# Reading a Minibinder Interface on Ribonuclease VapC, Residue by Residue

The target is ribonuclease VapC from Deinococcus.

Target sequence: MIRLLLDTDTISLAVRGEGAVRRHLAATPLTELAVSSVTLMELEFGLSLKPARRAAVEAALSLWLPQVTVLDYGPQDALITAHIRVALRQQGQPTQPYDLLNAGMALARGLMLVTHNTREYERVDGLRLADWMGDTI

Starting binder, 76 residues: SITLMELIFRVGENVDDLFVAAEEGDEDAAESIADDLEEDAKKFSKSQLRRLLKQIKKGRGNPIVDRVIRAVEERL

In silico complex, binder last:
Amino acid sequence: MIRLLLDTDTISLAVRGEGAVRRHLAATPLTELAVSSVTLMELEFGLSLKPARRAAVEAALSLWLPQVTVLDYGPQDALITAHIRVALRQQGQPTQPYDLLNAGMALARGLMLVTHNTREYERVDGLRLADWMGDTI
Amino acid sequence: SITLMELIFRVGENVDDLFVAAEEGDEDAAESIADDLEEDAKKFSKSQLRRLLKQIKKGRGNPIVDRVIRAVEERL
């Protein structure tokens, strides 16, 4: 059912019309898409900073988000996030903890993380990634 | 044919472009964008129209923005 977890940057790229992101979004059934409650927080924080094109972002999200599944970040997501954080620290590659919350959820729930920041996440064992900026998967 | 997602993103861009054109006093651009928004609004449910209306009202006070507000309200 839910298959894909979209991160904040992917949603921002969709709103800006960058790369192939809108084509992938249009080709993907809404029933397969989710955003986390963490992503909702990041979107609201970003909008509160009054970015360029704020009205475009707000209008699109107000029409789109009610149709997308929102996943609450929960205890099992947190446990997996902690394991990822320890593993990356032991590799000498600590990542900012906010970036790992969606990775932890995606791994804990067997979801594919859709992100443009694939280099940050390639080191997370078992995490499946997609980058919608390109036309291929 | 245009998908709902493509329509939503187009409408979002047009809301922002309408506010920019209105602020710049570019009446020809603002009227053209308003026409597009009013046409696209015909494709939305009442729930979507209420959500769209909340966003357009952030620009109320400009005559062309107010025109779009009234057009959306008439469909509710």
């Amino acid at each position: 059912m839910i298959r894909l977890l979209l991160d904040t940057d992917t949603i921002s790229l969709a709103v800006r019309g960058e790369g192939a992101v809108r084509r992938h979004l249009a080709a993907t059934p809404l029933t397969e898409l989710a955003v986390s409650s963490v992503t909702l927080m990041e979107l609201e924080f970003g909008l509160s900073l009054k970015p360029a094109r704020r009205a475009a972002v707000e209008a699109a999200l107000s029409l789109w988000l009610p149709q997308v599944t929102v996943l609450d970040y929960g205890p099992q997501d947190a446990l997996i996030t902690a394991h990822i954080r320890v593993a990356l620290r032991q590799q000498g590659q600590p990542t900012q903890p906010y970036d790992l919350l969606n990775a932890g959820m995606a791994l804990a729930r067997g979801l594919m993380l859709v992100t443009h920041n694939t280099r940050e996440y390639e080191r997370v064992d078992g995490l499946r990634l997609a980058d919608w900026m390109g036309d291929t998967i | 044919s245009i998908t709902l997602m493509e329509l939503i993103f187009r409408v979002g861009e047009n809301v922002d472009d309408l506010f920019v054109a209105a602020e710049e006093g570019d009446e020809d651009a603002a009227e053209s964008i308003a026409d597009d928004l009013e046409e696209d609004a015909k494709k939305f449910s009442k729930s979507q129209l209420r959500r769209l209306l909340k966003q357009i009202k952030k620009g109320r006070g400009n005559p062309i923005v107010d025109r779009v507000i009234r057009a959306v309200e008439e469909r509710l």

Every structure and every binding outcome described here was computed by a structure prediction model; none was measured.

## Helix 1: the apolar face and the charged flank

The first candidate combined two changes on the binder's first helix, I8M/V11A. Ile8 lay against the target's Ala60, Leu63 and Trp64, and Val11 against Leu63. In silico, I8M/V11A should lower affinity for the target, and by a wide margin. The model settled on no reliable arrangement, so new contacts can't be read. Both side chains stayed apolar, but Ala is smaller than Val, which may have left Leu63 less well covered. The starting design remained the best design so far.

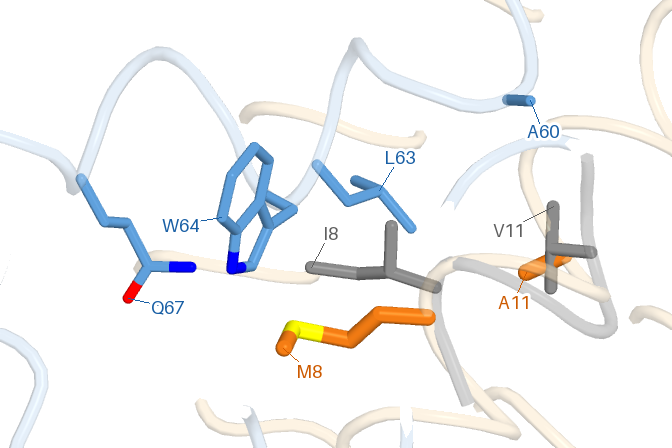
Close-up of I8M/V11A near target residues Ala60, Leu63, Trp64 and Gln67, with the old side chains in gray, the new ones in orange and the target in blue. These views use one predicted model apiece and draw its polar contacts as dashes; the text goes by what most predictions agree on, which may be fewer bonds.

The next candidate was V15T/K58Q. Val15, on helix 1, touched the target's Ala59; Lys58, on helix 3, formed a salt bridge with the target's Glu58. The short version for V15T/K58Q: likely much worse binding. Thr15 met Ala55 instead of Ala59, and Gln58 kept only a hydrogen bond to Glu58. Gln has no charge to offer an acid, which probably hurt, though the two changes can't be separated. The starting design stayed in place.

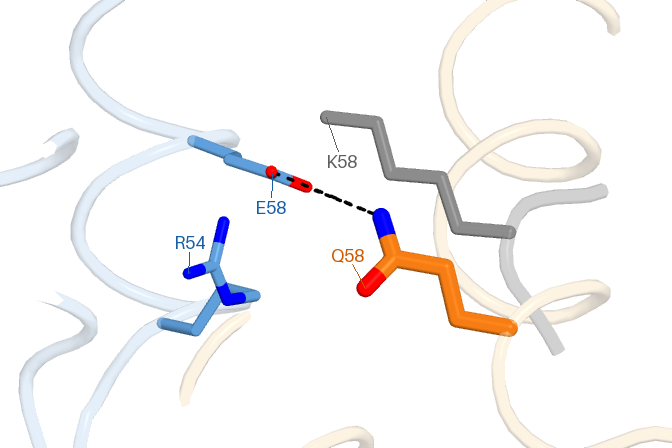
Close-up of K58Q with target residues Arg54 and Glu58.

E13D came next, alone. Glu13 made a salt bridge with the target's Arg22, and Asp carries the same charge on a shorter side chain. Status of E13D: predicted affinity strongly diminished versus the best design so far. The salt bridge to Arg22 survived, but the neighboring Asp16 lost contact with Arg53 and Ala55, and Asp17 lost its salt bridge to Arg53. The shorter reach may have disturbed these neighbors. The change was not kept.

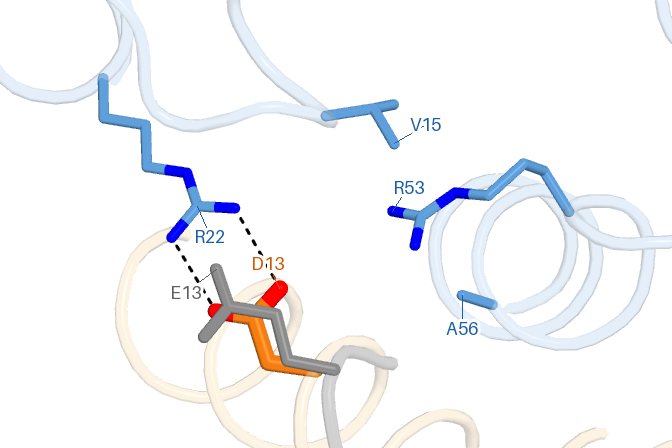
Close-up of E13D with target residues Val15, Arg22, Arg53 and Ala56.

## Helix 3 and the loop before it

R51Q altered helix 3, where Arg51 rested on the target's Pro66. The interaction made by the R51Q variant was predicted to lose a great deal of strength against the best design so far. Gln51 left Pro66 and touched Ser62 and Leu63 instead. A shorter, uncharged side chain may simply not cover the same ground. The starting design still led.

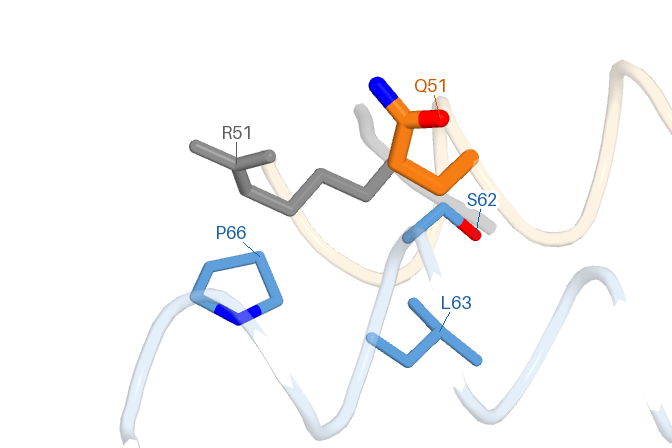
Close-up of R51Q with target residues Ser62, Leu63 and Pro66.

F44L changed the loop, where Phe44 sat against the target's Leu63. With F44L applied, binding to the target is presumably much reduced. No dependable arrangement emerged, so the contacts of Leu44 are unknown. Leu is apolar too, but smaller and without an aromatic ring, so it probably covers Leu63 less fully. Phe44 was retained.

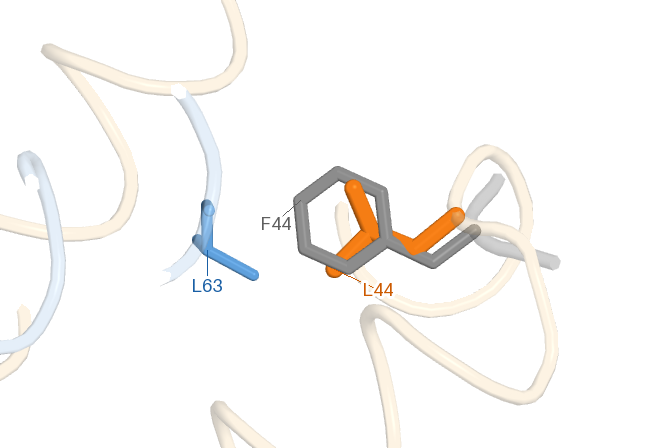
Close-up of F44L with target residue Leu63.

## Around Arg22 and Arg53

F9K/D17W returned to helix 1. Phe9 filled a largely apolar site made by the target's Ala14, Val15, Leu25 and Ala60, with Arg22 alongside, while Asp17 held a salt bridge with Arg53. In silico, F9K/D17W should lower affinity for the target severely. The model gave no trustworthy placement. A positive charge at position 9 suits neither apolar neighbors nor Arg22, and Trp17 can't form a salt bridge with Arg53; either could be to blame. The starting design was kept.

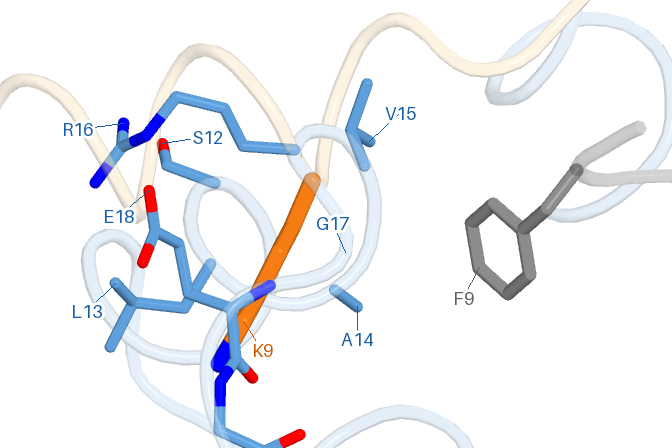
Close-up of F9K, laid onto the earlier design's pose, with target residues including Ala14 and Val15.

D16G removed a side chain that touched the target's Arg53, Ala55 and Ala56 and formed a salt bridge with Arg53. The short version for D16G: likely far better binding. Gly16 only grazed Ala55 and Ala56, and Asp17 lost its own salt bridge to Arg53. Elsewhere, Met5 reached Leu25, Glu6 reached Arg22, and the backbone of Phe9 hydrogen-bonded to Arg22. Less bulk beside the two alanines may have let the helix settle better. This candidate became the best design so far.

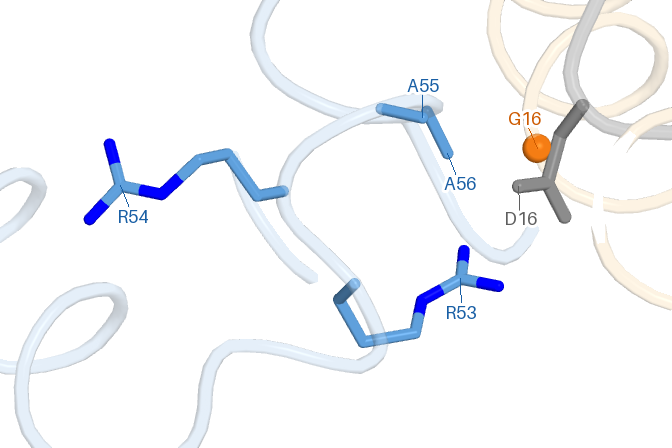
Close-up of D16G with target residues Arg53, Arg54, Ala55 and Ala56.

E6I/R51L was built on that design. Glu6 touched the target's Arg22 and Ala26, and Arg51 lay on Pro66. Status of E6I/R51L: predicted affinity sharply diminished versus the best design so far. Ile6 kept Ala26 but lost Arg22, while Leu51 moved from Pro66 to Leu63. As with Gln51, a shorter, uncharged residue lost Pro66, although the change at position 6 may share the blame. The D16G design carried on.

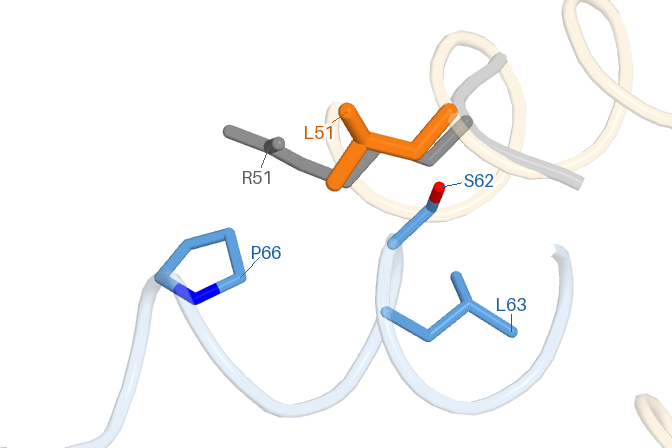
Close-up of R51L with target residues Ser62, Leu63 and Pro66.

E13W replaced the acid that paired with Arg22. The interaction made by the E13W variant was predicted to lose much of its strength against the best design so far. Trp13 gained many neighbors, among them Ala14, Leu25, Ala60 and Trp64, and still touched Arg22, but the whole binder shifted, and Met5 lost Leu25 and Trp64. The large ring probably could not fit without moving the helix, so more contacts did not mean a better prediction. The change was dropped.

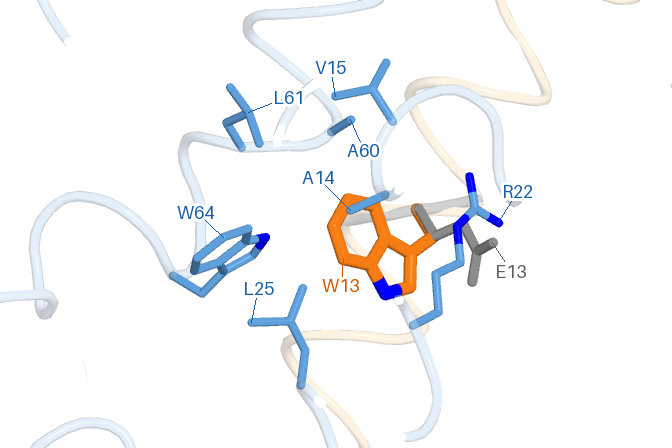
Close-up of E13W, with the old binder laid onto the new pose, near target residues Ala14, Arg22, Leu25, Ala60 and Trp64.

## The rim, and the aromatic at position 9

L4R/K58R touched two outlying positions. Leu4 brushed the target's Gln67, and Lys58 held its salt bridge with Glu58. With L4R/K58R applied, binding to the target is presumably reduced. Arg58 preserved the salt bridge, but Arg4 found no steady partner, Glu6 lost Ala26, and the backbone hydrogen bond from Phe9 to Arg22 disappeared. Since the charge at position 58 was conserved, Arg4 is the likelier culprit, but this isn't proven. The best design so far was unchanged.

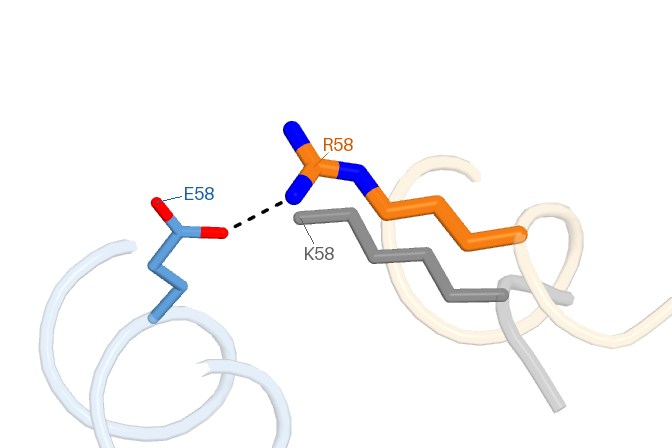
Close-up of K58R with target residue Glu58.

F9Y added one hydroxyl group to Phe9, which by now touched the target's Trp64 as well as Ala14, Val15, Arg22, Leu25 and Ala60. In silico, F9Y should lower affinity for the target by a large amount. No reliable arrangement resulted. A polar group among mostly apolar neighbors is a plausible cause. Phe9 stayed.

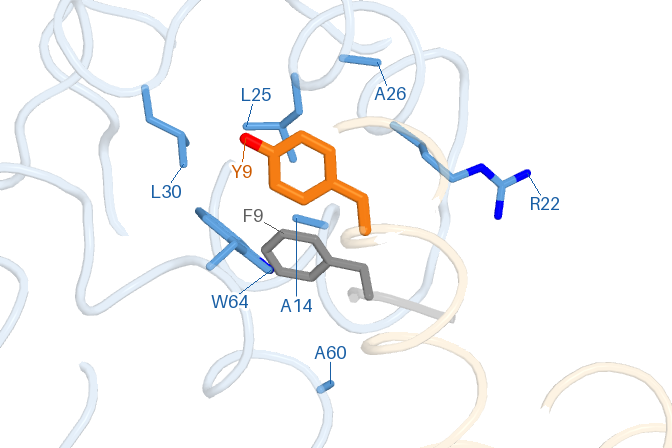
Close-up of F9Y with target residues including Ala14, Arg22, Leu25, Ala60 and Trp64.

G16Y put a large aromatic residue where Gly16 lay lightly against the target's Ala55 and Ala56. The short version for G16Y: likely much worse binding. Again the model found no dependable placement. Tyr is probably too bulky for this close approach. Gly16 was kept.

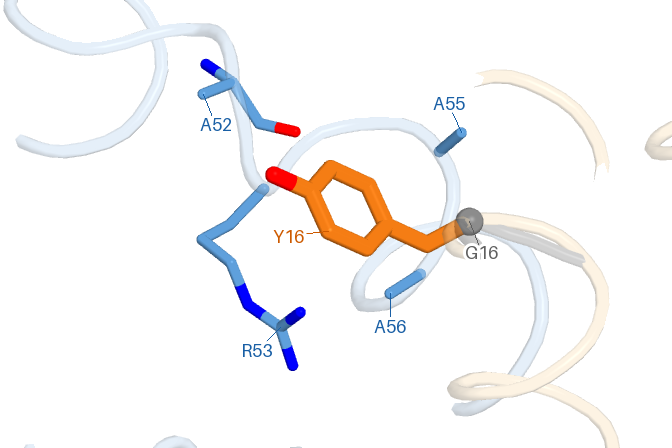
Close-up of G16Y, laid onto the earlier design's pose, with target residues Ala52, Arg53, Ala55 and Ala56.

## Helix 1, from position 5 to position 13

M5F changed a residue that touched the target's Leu25, Ala26, Leu30 and Trp64. Status of M5F: predicted affinity diminished versus the best design so far. Phe5 held on to all of these except Ala26. Asp17 regained its salt bridge to Arg53, but Glu6 lost Arg22, Gln48 lost Leu63, and the backbone bond from Phe9 to Arg22 went too. The larger, stiffer ring may have unsettled its surroundings. Met5 remained.

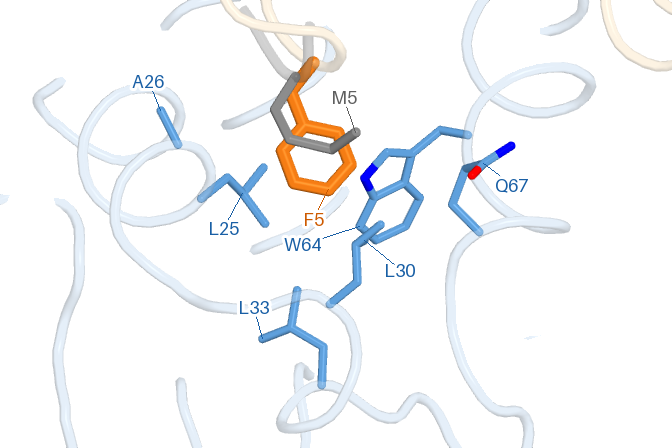
Close-up of M5F with target residues including Leu25, Ala26, Leu30 and Trp64.

M5T tried a smaller, more polar residue at the same place. The interaction made by the M5T variant was predicted to gain strength over the best design so far. Thr5 touched only Leu25 and Ala26, giving up Leu30 and Trp64. The contacts don't explain the gain; at most they suggest that bulk isn't needed here. M5T was carried forward.

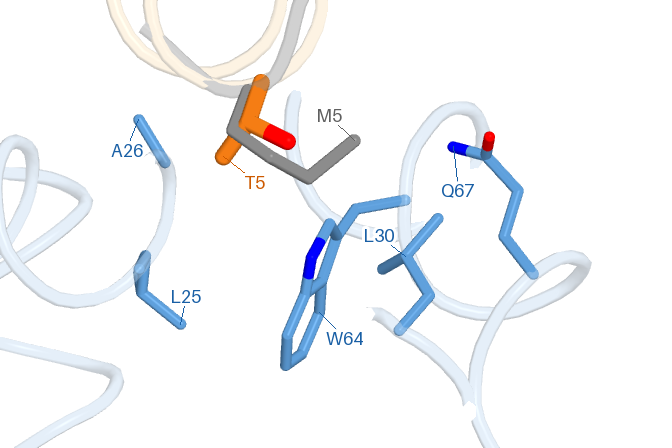
Close-up of M5T with target residues including Leu25, Ala26, Leu30 and Trp64.

G12A/E13D paired a new change with one seen earlier. Gly12 lightly met the target's Ala55, Ala56, Ala59 and Ala60, and Glu13 paired with Arg22. With G12A/E13D applied, binding to the target is presumably enhanced. Ala12 sat firmly against Ala59 and Ala60. Asp13 kept its salt bridge, its backbone hydrogen-bonded to Arg53, and Asp17 recovered its salt bridge with Arg53. The small apolar methyl group of Ala12 suits the alanines, but the pair can't be credited separately. This became the best design so far.

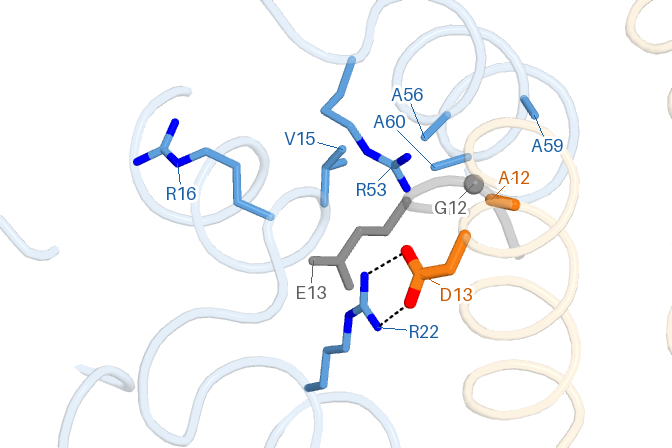
Close-up of G12A/E13D with target residues including Arg22, Arg53, Ala59 and Ala60.

E6D shortened Glu6, which now touched only the target's Ala26. In silico, E6D should not alter affinity for the target. Asp6 made just faint contact with Arg22 and Ala26. The charge was the same and the contact slight either way, which may be why little changed. Glu6 was kept.

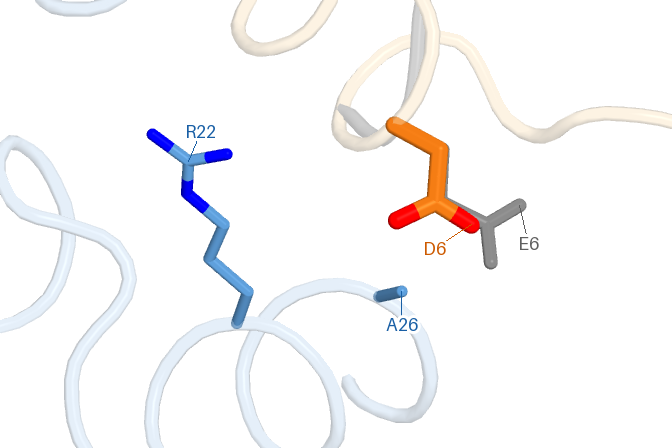
Close-up of E6D with target residues Arg22 and Ala26.

## The loop once more

F44Y revisited Phe44 and its contact with the target's Leu63. The short version for F44Y: likely worse binding. Tyr44 met Leu63 only weakly, and the Arg51 side chain lost its hydrogen bond to the backbone of Ser62. The added hydroxyl is probably unwelcome beside an apolar leucine. Phe44 stayed, so the G12A/E13D candidate finished as the overall best.

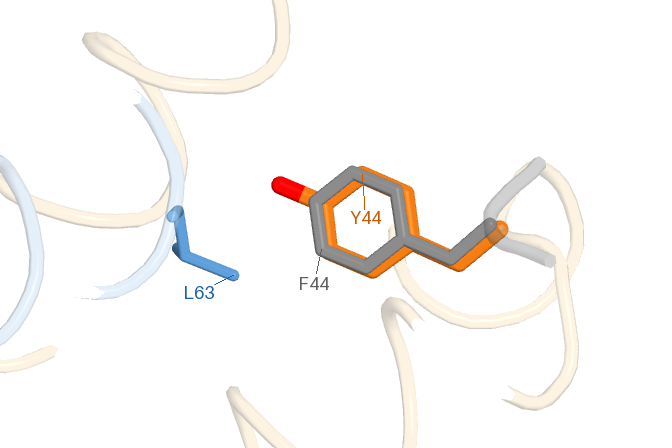
Close-up of F44Y with target residue Leu63.

## The complete design

The final binder carries M5T, G12A, E13D and D16G, and is predicted to bind far better than the starting design.

Final binder: SITLTELIFRVADNVGDLFVAAEEGDEDAAESIADDLEEDAKKFSKSQLRRLLKQIKKGRGNPIVDRVIRAVEERL

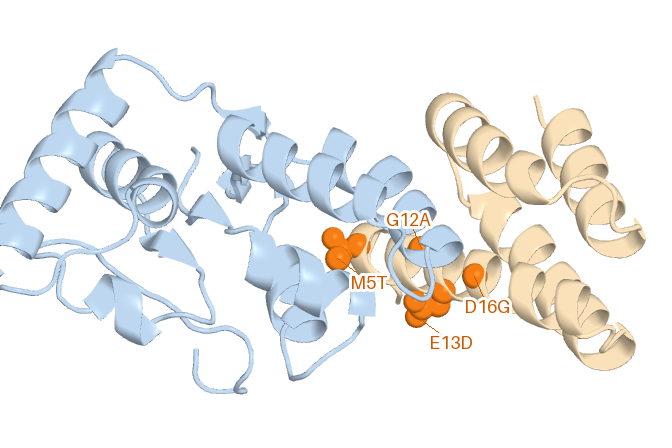
The whole final complex, with the target in pale blue, the binder in pale orange and the side chains that differ from the start as orange spheres.

## What this target wants from a binder

The predictions favor a first helix that is apolar at its center, slim where it meets the target's alanines, and acidic near the arginines. Position 9 wants Phe: Tyr alone was predicted to be much worse, as was Lys in company with D17W. Position 16 favors Gly over both Asp and Tyr. Position 12 accepts Ala, though only alongside E13D, and position 5 does better with Thr than with Met or Phe.

Position 13 calls for an acid facing Arg22, and Trp fared badly. Whether Glu or Asp is preferable seems to depend on the surroundings: Asp looked poor in the starting design, yet belonged to a winning pair later. The salt bridge from Asp17 to Arg53 is present in the final design, but it came and went without tracking the outcomes. Position 6 tolerates either acid.

Beyond helix 1, position 44 favors Phe against Leu63, and position 51 favors Arg, which reaches Pro66 and Ser62. A positive charge at position 58 suits Glu58, although it was never tested alone. Ile8, Val11 and Val15 are apolar residues on an apolar surface, and are best kept until single changes say otherwise.

What to avoid, on these predictions, is bulk beside the alanines, polar or charged groups at position 9, and the assumption that a longer list of contacts brings a better predicted outcome.